The target is a heme oxygenase from Roseivivax.

Target sequence: MRAGTDVRPDAADVRPRGFRARLASETRGAHEATERDFVAIEADPAAALPDFLAASRLAMRALSAARDGRPVDEEADILDRLVDALEHDCRSSGQAPLPDLPCPEPLDTLAVGYLVLGSRLGTEVLSRRTRAAGIALPRSFTISMPKGTWRAFCARLDGIDPDGPCADRIVSDARRGFDLHRAAAARVRSQTKDRRP

Starting nanobody, numbered sequentially along the chain: EVQLVESGGGLVQPGGSLRLSCAASGFTFSDGWMSWVRQAPGKGLEWIGRIFTSGSTAYNPSLESLVTISRDNSKNTLYLQMNSLRAEDTATYYCARAEGGLFFPDGALEYWGQGTTVTVSS

Structure prediction before any mutation:
């Protein structure tokens, strides 16, 4: 068979299709806002690390509490280990534990997974920068994603009908997951301002 | 394939202003987060700021009052405006395509330009 070669460069020249493209596009605003709220770790890792760990702890505890349904999967296991590591990191730095964020409404497990796994990819870059600054890595930075996990997760996302109600919920819940990070950063910033002269 | 070329550096007097440019090619510029980073002689890298696809920005708090990052997607060009320059701002300035930050680095290579040198001296 000579396959009918589609010489249209559809994937290259048109807006990406499929649920994964929709999820990335429709969460971009919340994602960018979250990155702005955590800017200090980019600017000065040594100075920002305690606040970063405190905010991360609050956010990841909130995601853990909000998970709707509890299949034991790699994302849930990674989140559990990450929460444990963040608790250790905050205690090791001598920080008083901050109160949890208000109890969130349940979040779709794929939305939580998106935030959790995405953070592990970002942490690989952050770990290199932290080590280059001469700072010992916190335990939470060592929580790695098993080989193939991100690819398998993307395959699960690719199976979602981008026009269906499941897609709508996952996008909405991923935005809320980013909003939880923003709430955590704001809580920590409020505490830091109260402690400065 | 991805190319970032900085320009606009040079000698400037204290108190002066300077605008640096970064010409980008080899990727869809409008989809990229772009950053400025600098390195003073004998020092480590210092992150200046980032501009997102929306056009919003985030800055190093210690530099926020001195710098403005902008982009012109029609020209595939990133800009850094610097004001009230002091001798301590002497550095090589680099633009970079950001892979993301705390979430979803593309896994792609981090791309940097060759840098442009700014010297602030009387």
């Amino acid at each position: 068979m000579r396959a009918g070669t589609d010489v249209r460069p559809d994937a290259a020249d048109v807006r990406p299709r499929g649920f994964r493209a929709r999820l990335a596009s429709e969460t971009r605003g919340a994602h960018e806002a979250t990155e702005r709220d955590f800017v200090a770790i980019e600017a000065d890792p040594a100075a920002a690390l305690p606040d970063f760990l405190a905010a991360s702890r609050l956010a990841m505890r909130a995601l853990s509490a909000a998970r709707d349904g509890r299949p034991v999967d790699e994302e849930a296991d990674i989140l559990d280990r990450l929460v444990d590591a963040l608790e250790h990191d905050c205690r090791s730095s001598g920080q008083a534990p901050l109160p949890d964020l208000p109890c969130p409404e349940p979040l779709d497990t794929l939305a939580v997974g998106y935030l959790v796994l995405g953070s592990r990819l970002g942490t690989e870059v952050l770990s290199r920068r932290t080590r280059a600054a001469g700072i010992a890595l916190p335990r939470s930075f060592t929580i790695s994603m098993p080989k193939g996990t991100w690819r398998a997760f993307c395959a699960r996302l690719d199976g979602i009908d981008p026009d269906g109600p499941c897609a709508d919920r996952i996008v909405s819940d991923a935005r809320r997951g980013f909003d939880l990070h923003r709430a955590a950063a704001a809580r920590v910033r409020s505490q830091t301002k109260d402690r400065r002269p | 394939e991805v190319q970032l070329v900085e320009s606009g550096g040079g000698l400037v007097q204290p108190g002066g202003s300077l605008r640096l440019s970064c010409a980008a090619s080899g990727f869809t510029f409008s989809d990229g987060w772009m950053s400025w980073v600098r390195q003073a002689p004998g020092k480590g890298l210092e992150w200046i700021g980032r501009i997102f696809t929306s056009g919003s920005t985030a800055y190093n708090p210690s530099l926020e009052s001195l710098v403005t990052i902008s982009r012109d997607n029609s020209k595939n060009t990133l800009y850094l405006q610097m004001n009230s320059l002091r001798a301590e701002d002497t550095a090589t300035y680099y633009c970079a395509r950001a892979e993301g930050g705390l979430f979803f680095p593309d896994g792609a290579l981090e791309y940097w330009g060759q840098g442009t040198t700014v010297t602030v001296s009387s």

All structures and binding effects described here, however plausible, are computed rather than measured.

## Candidate 1: Thr53Val

In silico, the affinity of the Thr53Val variant improves over the starting design. In CDR2, Thr53 hydrogen-bonds to target Glu32 through both backbone and side chain. Valine keeps the backbone bond and packs against target Arg28, which may outweigh the loss of the hydroxyl and of a backbone hydrogen bond between binder Phe103 and target His31. This variant becomes the current lead.

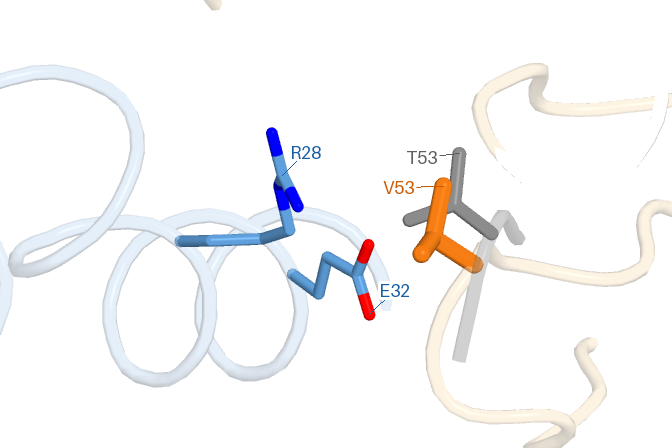
Thr53Val with target Arg28 and Glu32, showing the old side chain in gray, the new one in orange and target residues in blue. In every panel, a dashed line is a polar contact in that particular model; the text counts only contacts that most of the models share.

## Candidate 2: Trp33Phe and Tyr111Trp

Trp33Phe and Tyr111Trp are evaluated together, and the result is predicted to bind far more loosely than the current lead. In the lead, Trp33 of CDR1 lies against target His31, Glu32 and Glu35 and hydrogen-bonds to Glu32, while Tyr111 of CDR3 contacts target Val7. The variant cannot be placed reliably on the target. Losing the indole hydrogen-bond donor at position 33 is a plausible cause, but neither mutation is tested alone. Both are dropped.

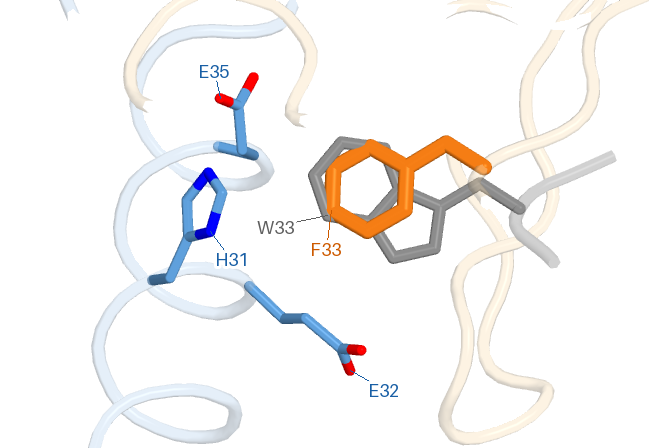
Trp33Phe with target His31, Glu32 and Glu35.

## Candidate 3: Phe52Tyr

Phe52Tyr is expected to make the nanobody a looser binder than the current lead. Either ring at this CDR2 position rests against target Glu32, Glu35 and Arg36, so the contacts do not explain the decline. The added hydroxyl may be partly buried without a hydrogen-bond partner. Phenylalanine stays.

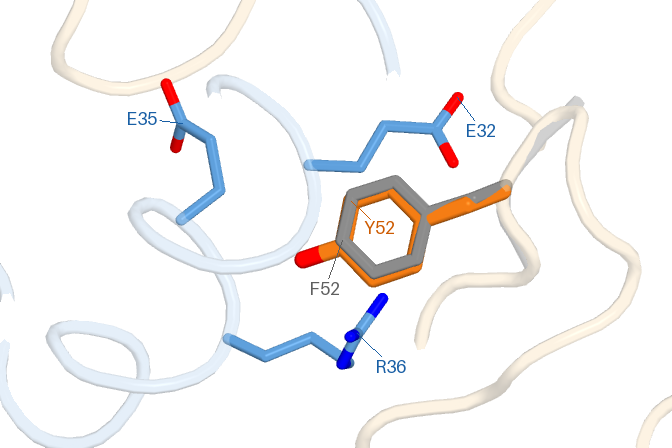
Binder Phe52Tyr with target Glu32, Glu35 and Arg36.

## Candidate 4: Leu102Ser and Glu110Val

The model suggests that Leu102Ser with Glu110Val, both in CDR3, leaves affinity lower than before. Leu102 packs against target Phe38 and makes a backbone hydrogen bond to Glu35, whereas serine only grazes target Glu35, Ser119 and Gly122. Glu110 has marginal contact with target Arg129, and valine has no persistent partner. Lost hydrophobic packing at position 102 could be responsible, although the charge removed at 110 may also matter. Neither mutation is kept.

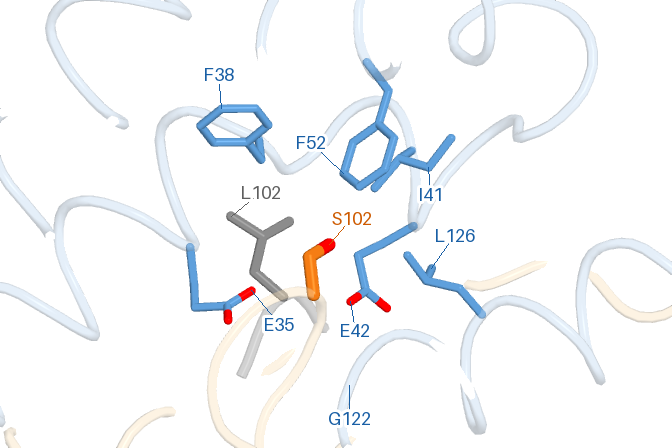
Leu102Ser with nearby target residues, including Glu35, Phe38 and Gly122.

## Candidate 5: Val53Thr and Leu102Ile

Val53Thr with Leu102Ile is a predicted setback. The CDR2 reversion gives up packing against target Arg28 and restores the side-chain hydrogen bond to Glu32. In CDR3, Ile102 keeps the contacts with target Glu35 and Phe38 and adds target Ile41, Glu42 and Phe52, while the binder shifts position. The decline agrees with the earlier preference for Val53, so the effect of isoleucine itself remains unresolved. The lead is unchanged.

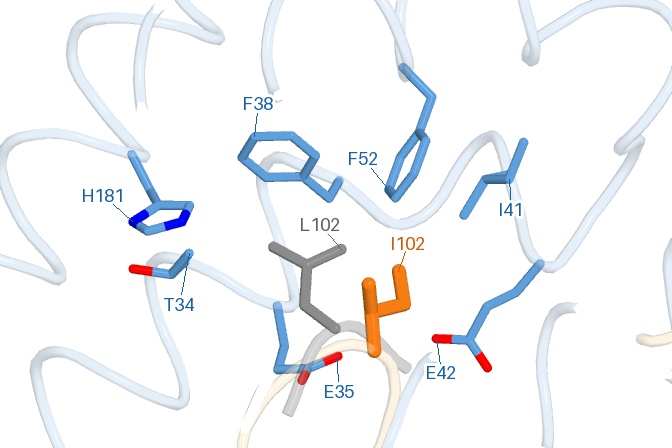
Leu102Ile with nearby target residues, including Glu35, Phe38, Ile41, Glu42 and Phe52.

## Candidate 6: Gly101Leu

In silico, the affinity of the Gly101Leu variant is on par with the current lead. Glycine at this CDR3 position only brushes the target. Leucine makes a backbone hydrogen bond to target Glu35 and packs against Glu42, Val125, Leu126 and Arg129, and binder Leu102 gains packing against target Glu35. The contacts do not explain why this brings no benefit, and the mutation is not adopted.

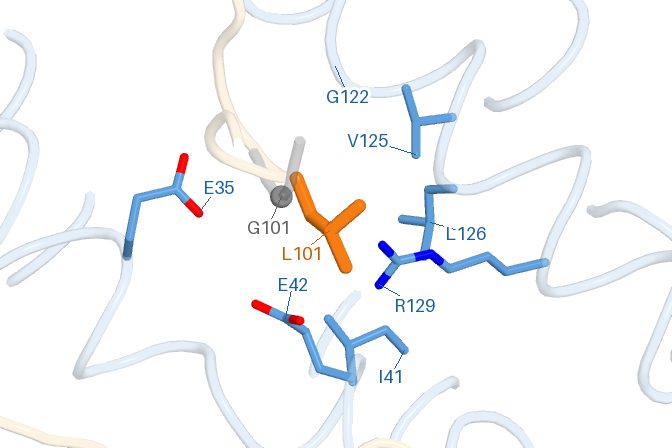
Gly101Leu with nearby target residues, including Glu35, Glu42, Val125, Leu126 and Arg129.

## Candidate 7: Phe52Gly and Phe104Tyr

Phe52Gly and Phe104Tyr are evaluated as a pair, giving a far looser predicted binder than the current lead. Beforehand, binder Phe52 in CDR2 covers target Glu32, Glu35 and Arg36, while Phe104 in CDR3 scarcely reaches target Gly118. No dependable binding geometry emerges for the variant. Glycine removes the whole ring and may make CDR2 more flexible, but a contribution from Tyr104 cannot be excluded. Both are discarded.

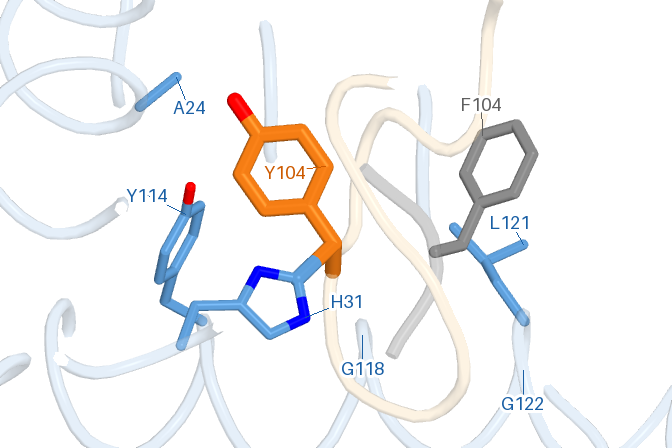
Phe104Tyr with nearby target residues, including His31, Tyr114, Gly118 and Leu121.

## Candidate 8: Phe103Thr

Phe103Thr is predicted to loosen binding relative to the current lead. Phe103 in CDR3 packs against target Thr34 and His181. Threonine keeps the backbone hydrogen bond to target Glu35 and adds a side-chain bond to it, but loses that packing. A small polar group apparently cannot replace the ring between these helices, and Phe103 is retained.

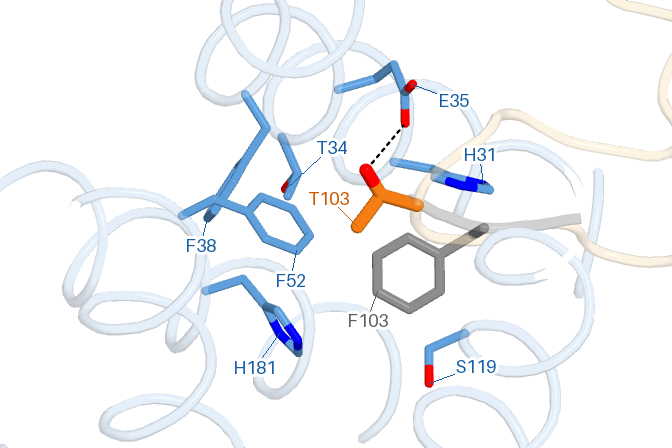
Phe103Thr with nearby target residues, including Thr34, Glu35 and His181.

## Candidate 9: Ser54Arg

The model suggests that Ser54Arg leaves affinity far lower than before. Ser54 in CDR2 hydrogen-bonds to target Glu32, and the variant yields no trustworthy complex for comparison. Arginine could in principle pair with that glutamate, but it may be too bulky here or be repelled by target Arg28 and Arg36. Serine stays.

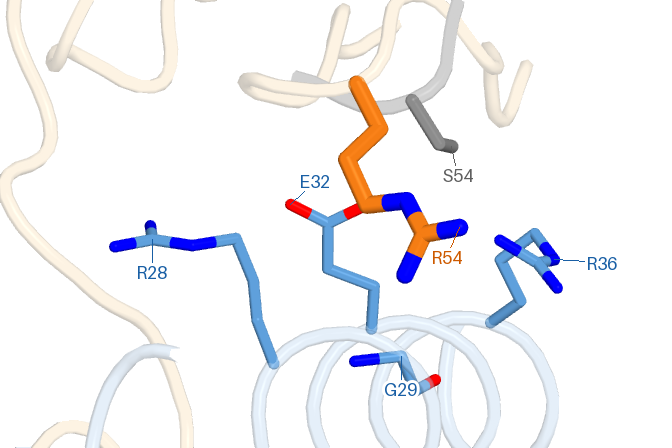
Ser54Arg with target Arg28, Gly29, Glu32 and Arg36.

## Candidate 10: Leu109Met

Leu109Met is likely a wash in predicted affinity. Leu109 in CDR3 lightly touches target Asp6, whereas methionine lies along target Val7, Arg8 and Pro9. This N-terminal stretch may be too mobile for packing against it to add much. The mutation is not carried forward.

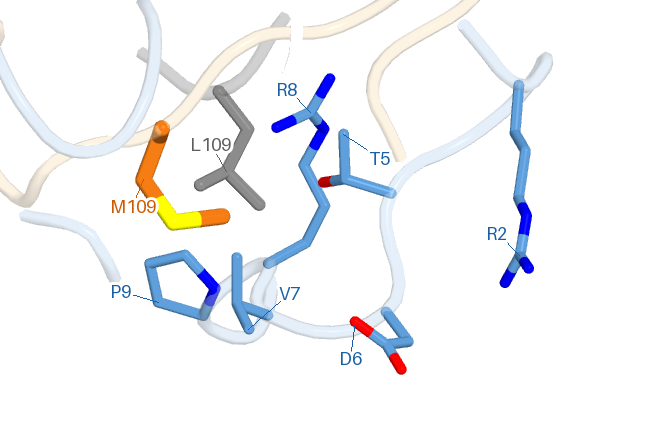
Leu109Met with nearby target residues, including Asp6, Val7, Arg8 and Pro9.

## Candidate 11: Gly26Ala

In silico, the Gly26Ala variant roughly matches the current lead in affinity. Neither residue at this CDR1 position makes lasting contact with the target, which fits a neutral result. Elsewhere, binder Arg50 is no longer close to the like charge of target Arg129, and binder Ala58 loses its packing against target Val39, changes that may offset each other. Glycine is retained.

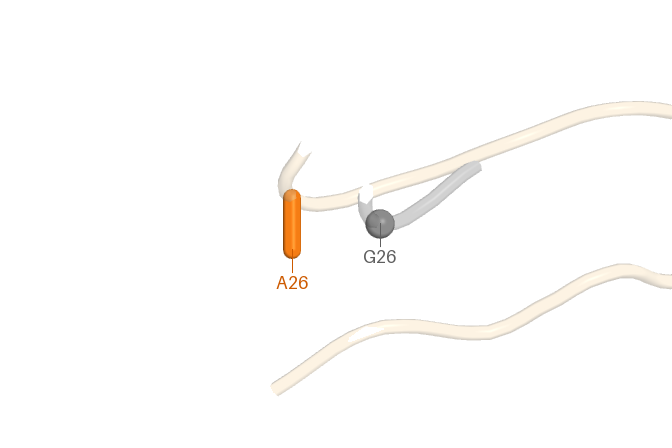
Gly26Ala, with no target residue close enough to be drawn.

## Candidate 12: Leu109Lys

Leu109Lys is evaluated next, and the result is predicted to bind more tightly than the current lead. The faint contact of this CDR3 position with target Asp6 disappears, and lysine finds no stable partner, so local contacts do not explain the gain. Binder Phe103 regains its backbone hydrogen bond to target His31, suggesting an indirect effect on the loop. Lys109 joins Val53 in the lead.

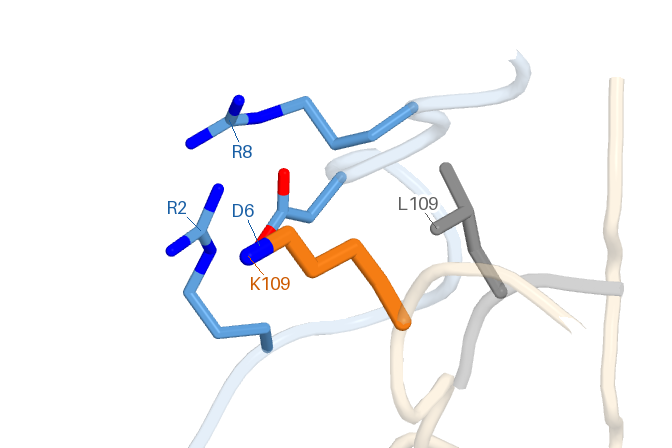
Leu109Lys with target Arg2, Asp6 and Arg8.

## Candidate 13: Phe104Asn

Phe104Asn is expected to make the nanobody a tighter binder than the current lead. In that lead, Phe104 of CDR3 packs against target Tyr114, Gly118, Leu121 and Trp150. Asparagine keeps only the Leu121 packing and the main-chain hydrogen bond with Gly118. The reduced contact does not explain the improvement, though a smaller residue might let the loop settle with less strain. Asn104 is carried forward.

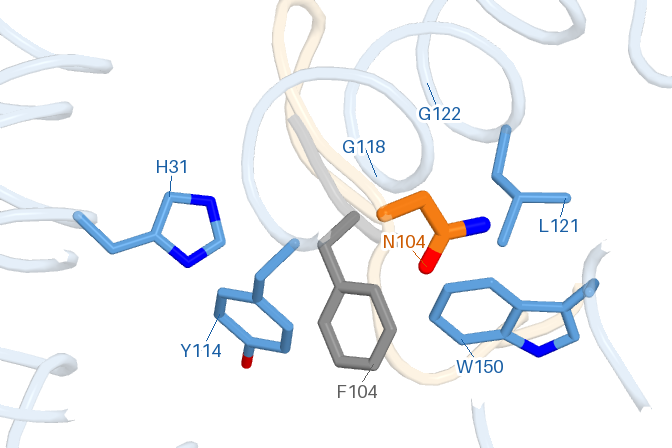
Phe104Asn with nearby target residues, including Tyr114, Gly118, Leu121 and Trp150.

## Candidate 14: Gly101Ile and Pro105Phe

The model suggests that Gly101Ile with Pro105Phe, both in CDR3, leaves affinity higher than before. Ile101 keeps the backbone hydrogen bond to target Glu35 and adds packing against Ile41, Glu42, Val125 and Leu126. Phe105 retains proline's contacts with target His31 and Tyr114 and extends to Gly118, Trp150 and Phe178, partly covering the surface vacated by binder Phe104.

Elsewhere, framework Trp47 gains a hydrogen bond to target Glu42, binder Ala108 meets target Leu121 and Glu124, and binder Leu102 loses packing against target Glu35. Better filling of nonpolar surfaces plausibly explains the gain, but neither mutation can be credited alone, and leucine at 101 was neutral in an earlier lead. Both are kept.

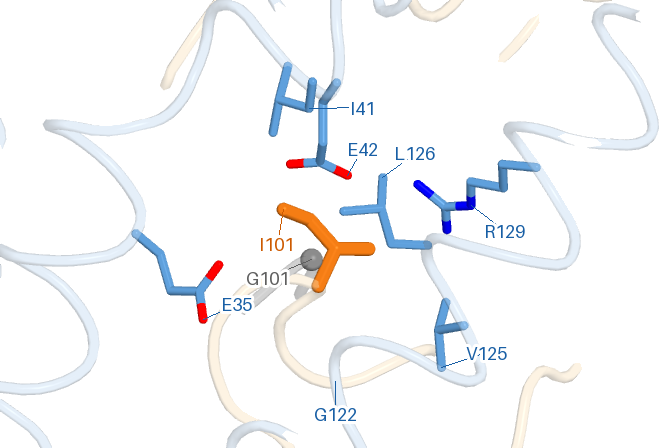
Gly101Ile with nearby target residues, including Glu35, Ile41, Glu42, Val125 and Leu126.

## Candidate 15: Ala98Asp

Ala98Asp is predicted to make little difference. Ala98 in CDR3 only skims target Arg129, whereas aspartate forms a salt bridge with it. Binder Leu102 and Phe103 gain packing against target Thr34, while binder Ile101 loses target Ile41. The cost of desolvating the charges may cancel the benefit of pairing them. Alanine stays.

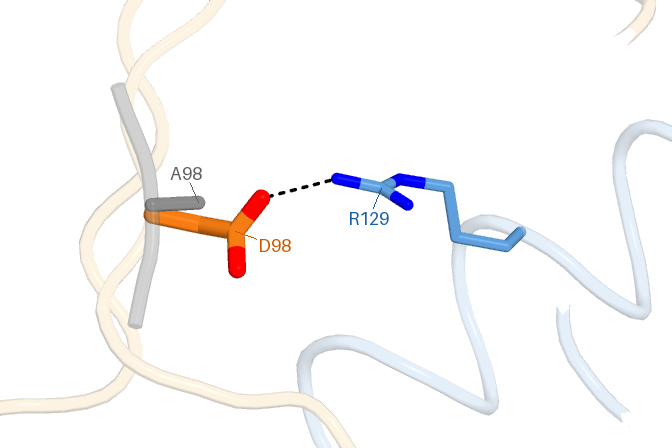
Ala98Asp with target Arg129.

## Overall design and target preferences

The best design is candidate 14, which carries Thr53Val, Gly101Ile, Phe104Asn, Pro105Phe and Leu109Lys. It is predicted to bind far better than the starting design, with a confidently modelled interface.

Final sequence: EVQLVESGGGLVQPGGSLRLSCAASGFTFSDGWMSWVRQAPGKGLEWIGRIFVSGSTAYNPSLESLVTISRDNSKNTLYLQMNSLRAEDTATYYCARAEGILFNFDGAKEYWGQGTTVTVSS

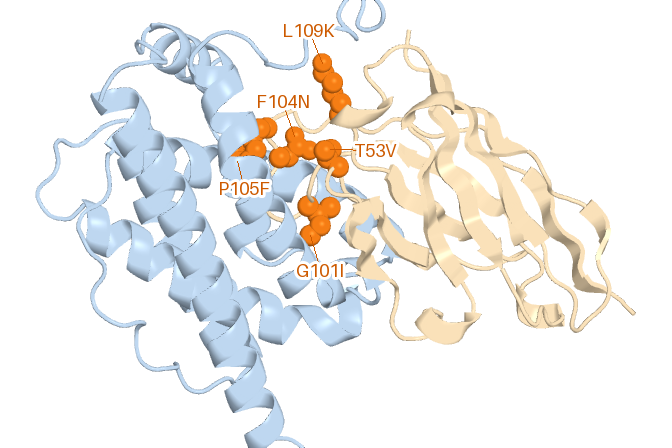
The final complex, with the target in pale blue, the binder in pale orange and side chains that differ from the start as orange spheres.

The predictions favor aromatic binder residues along the target helix spanning His31 to Ala43, namely Trp33, Trp47 and Phe52. Beside them, they favor valine at 53 and the small serine at 54, both hydrogen-bonded to target Glu32. Salt bridges link binder Arg50 to target Glu42, and binder Glu110 to target Arg128 and Arg129.

In CDR3, the favored pattern combines backbone hydrogen bonds to target His31, Glu35 and Gly118 with hydrophobic side chains between the helices: Leu102, Phe103 and, tested only as a pair, Ile101 and Phe105. Asparagine is preferred to phenylalanine at 104, and lysine to leucine or methionine at 109.

The predictions argue against tyrosine at binder position 52, arginine at 54 and threonine at 103. Shrinking binder Trp33, Phe52 or Leu102 also appears unfavorable, although that evidence comes from paired mutations. Extra contacts alone, as with Asp98, Leu101 or Met109, do not ensure higher predicted affinity.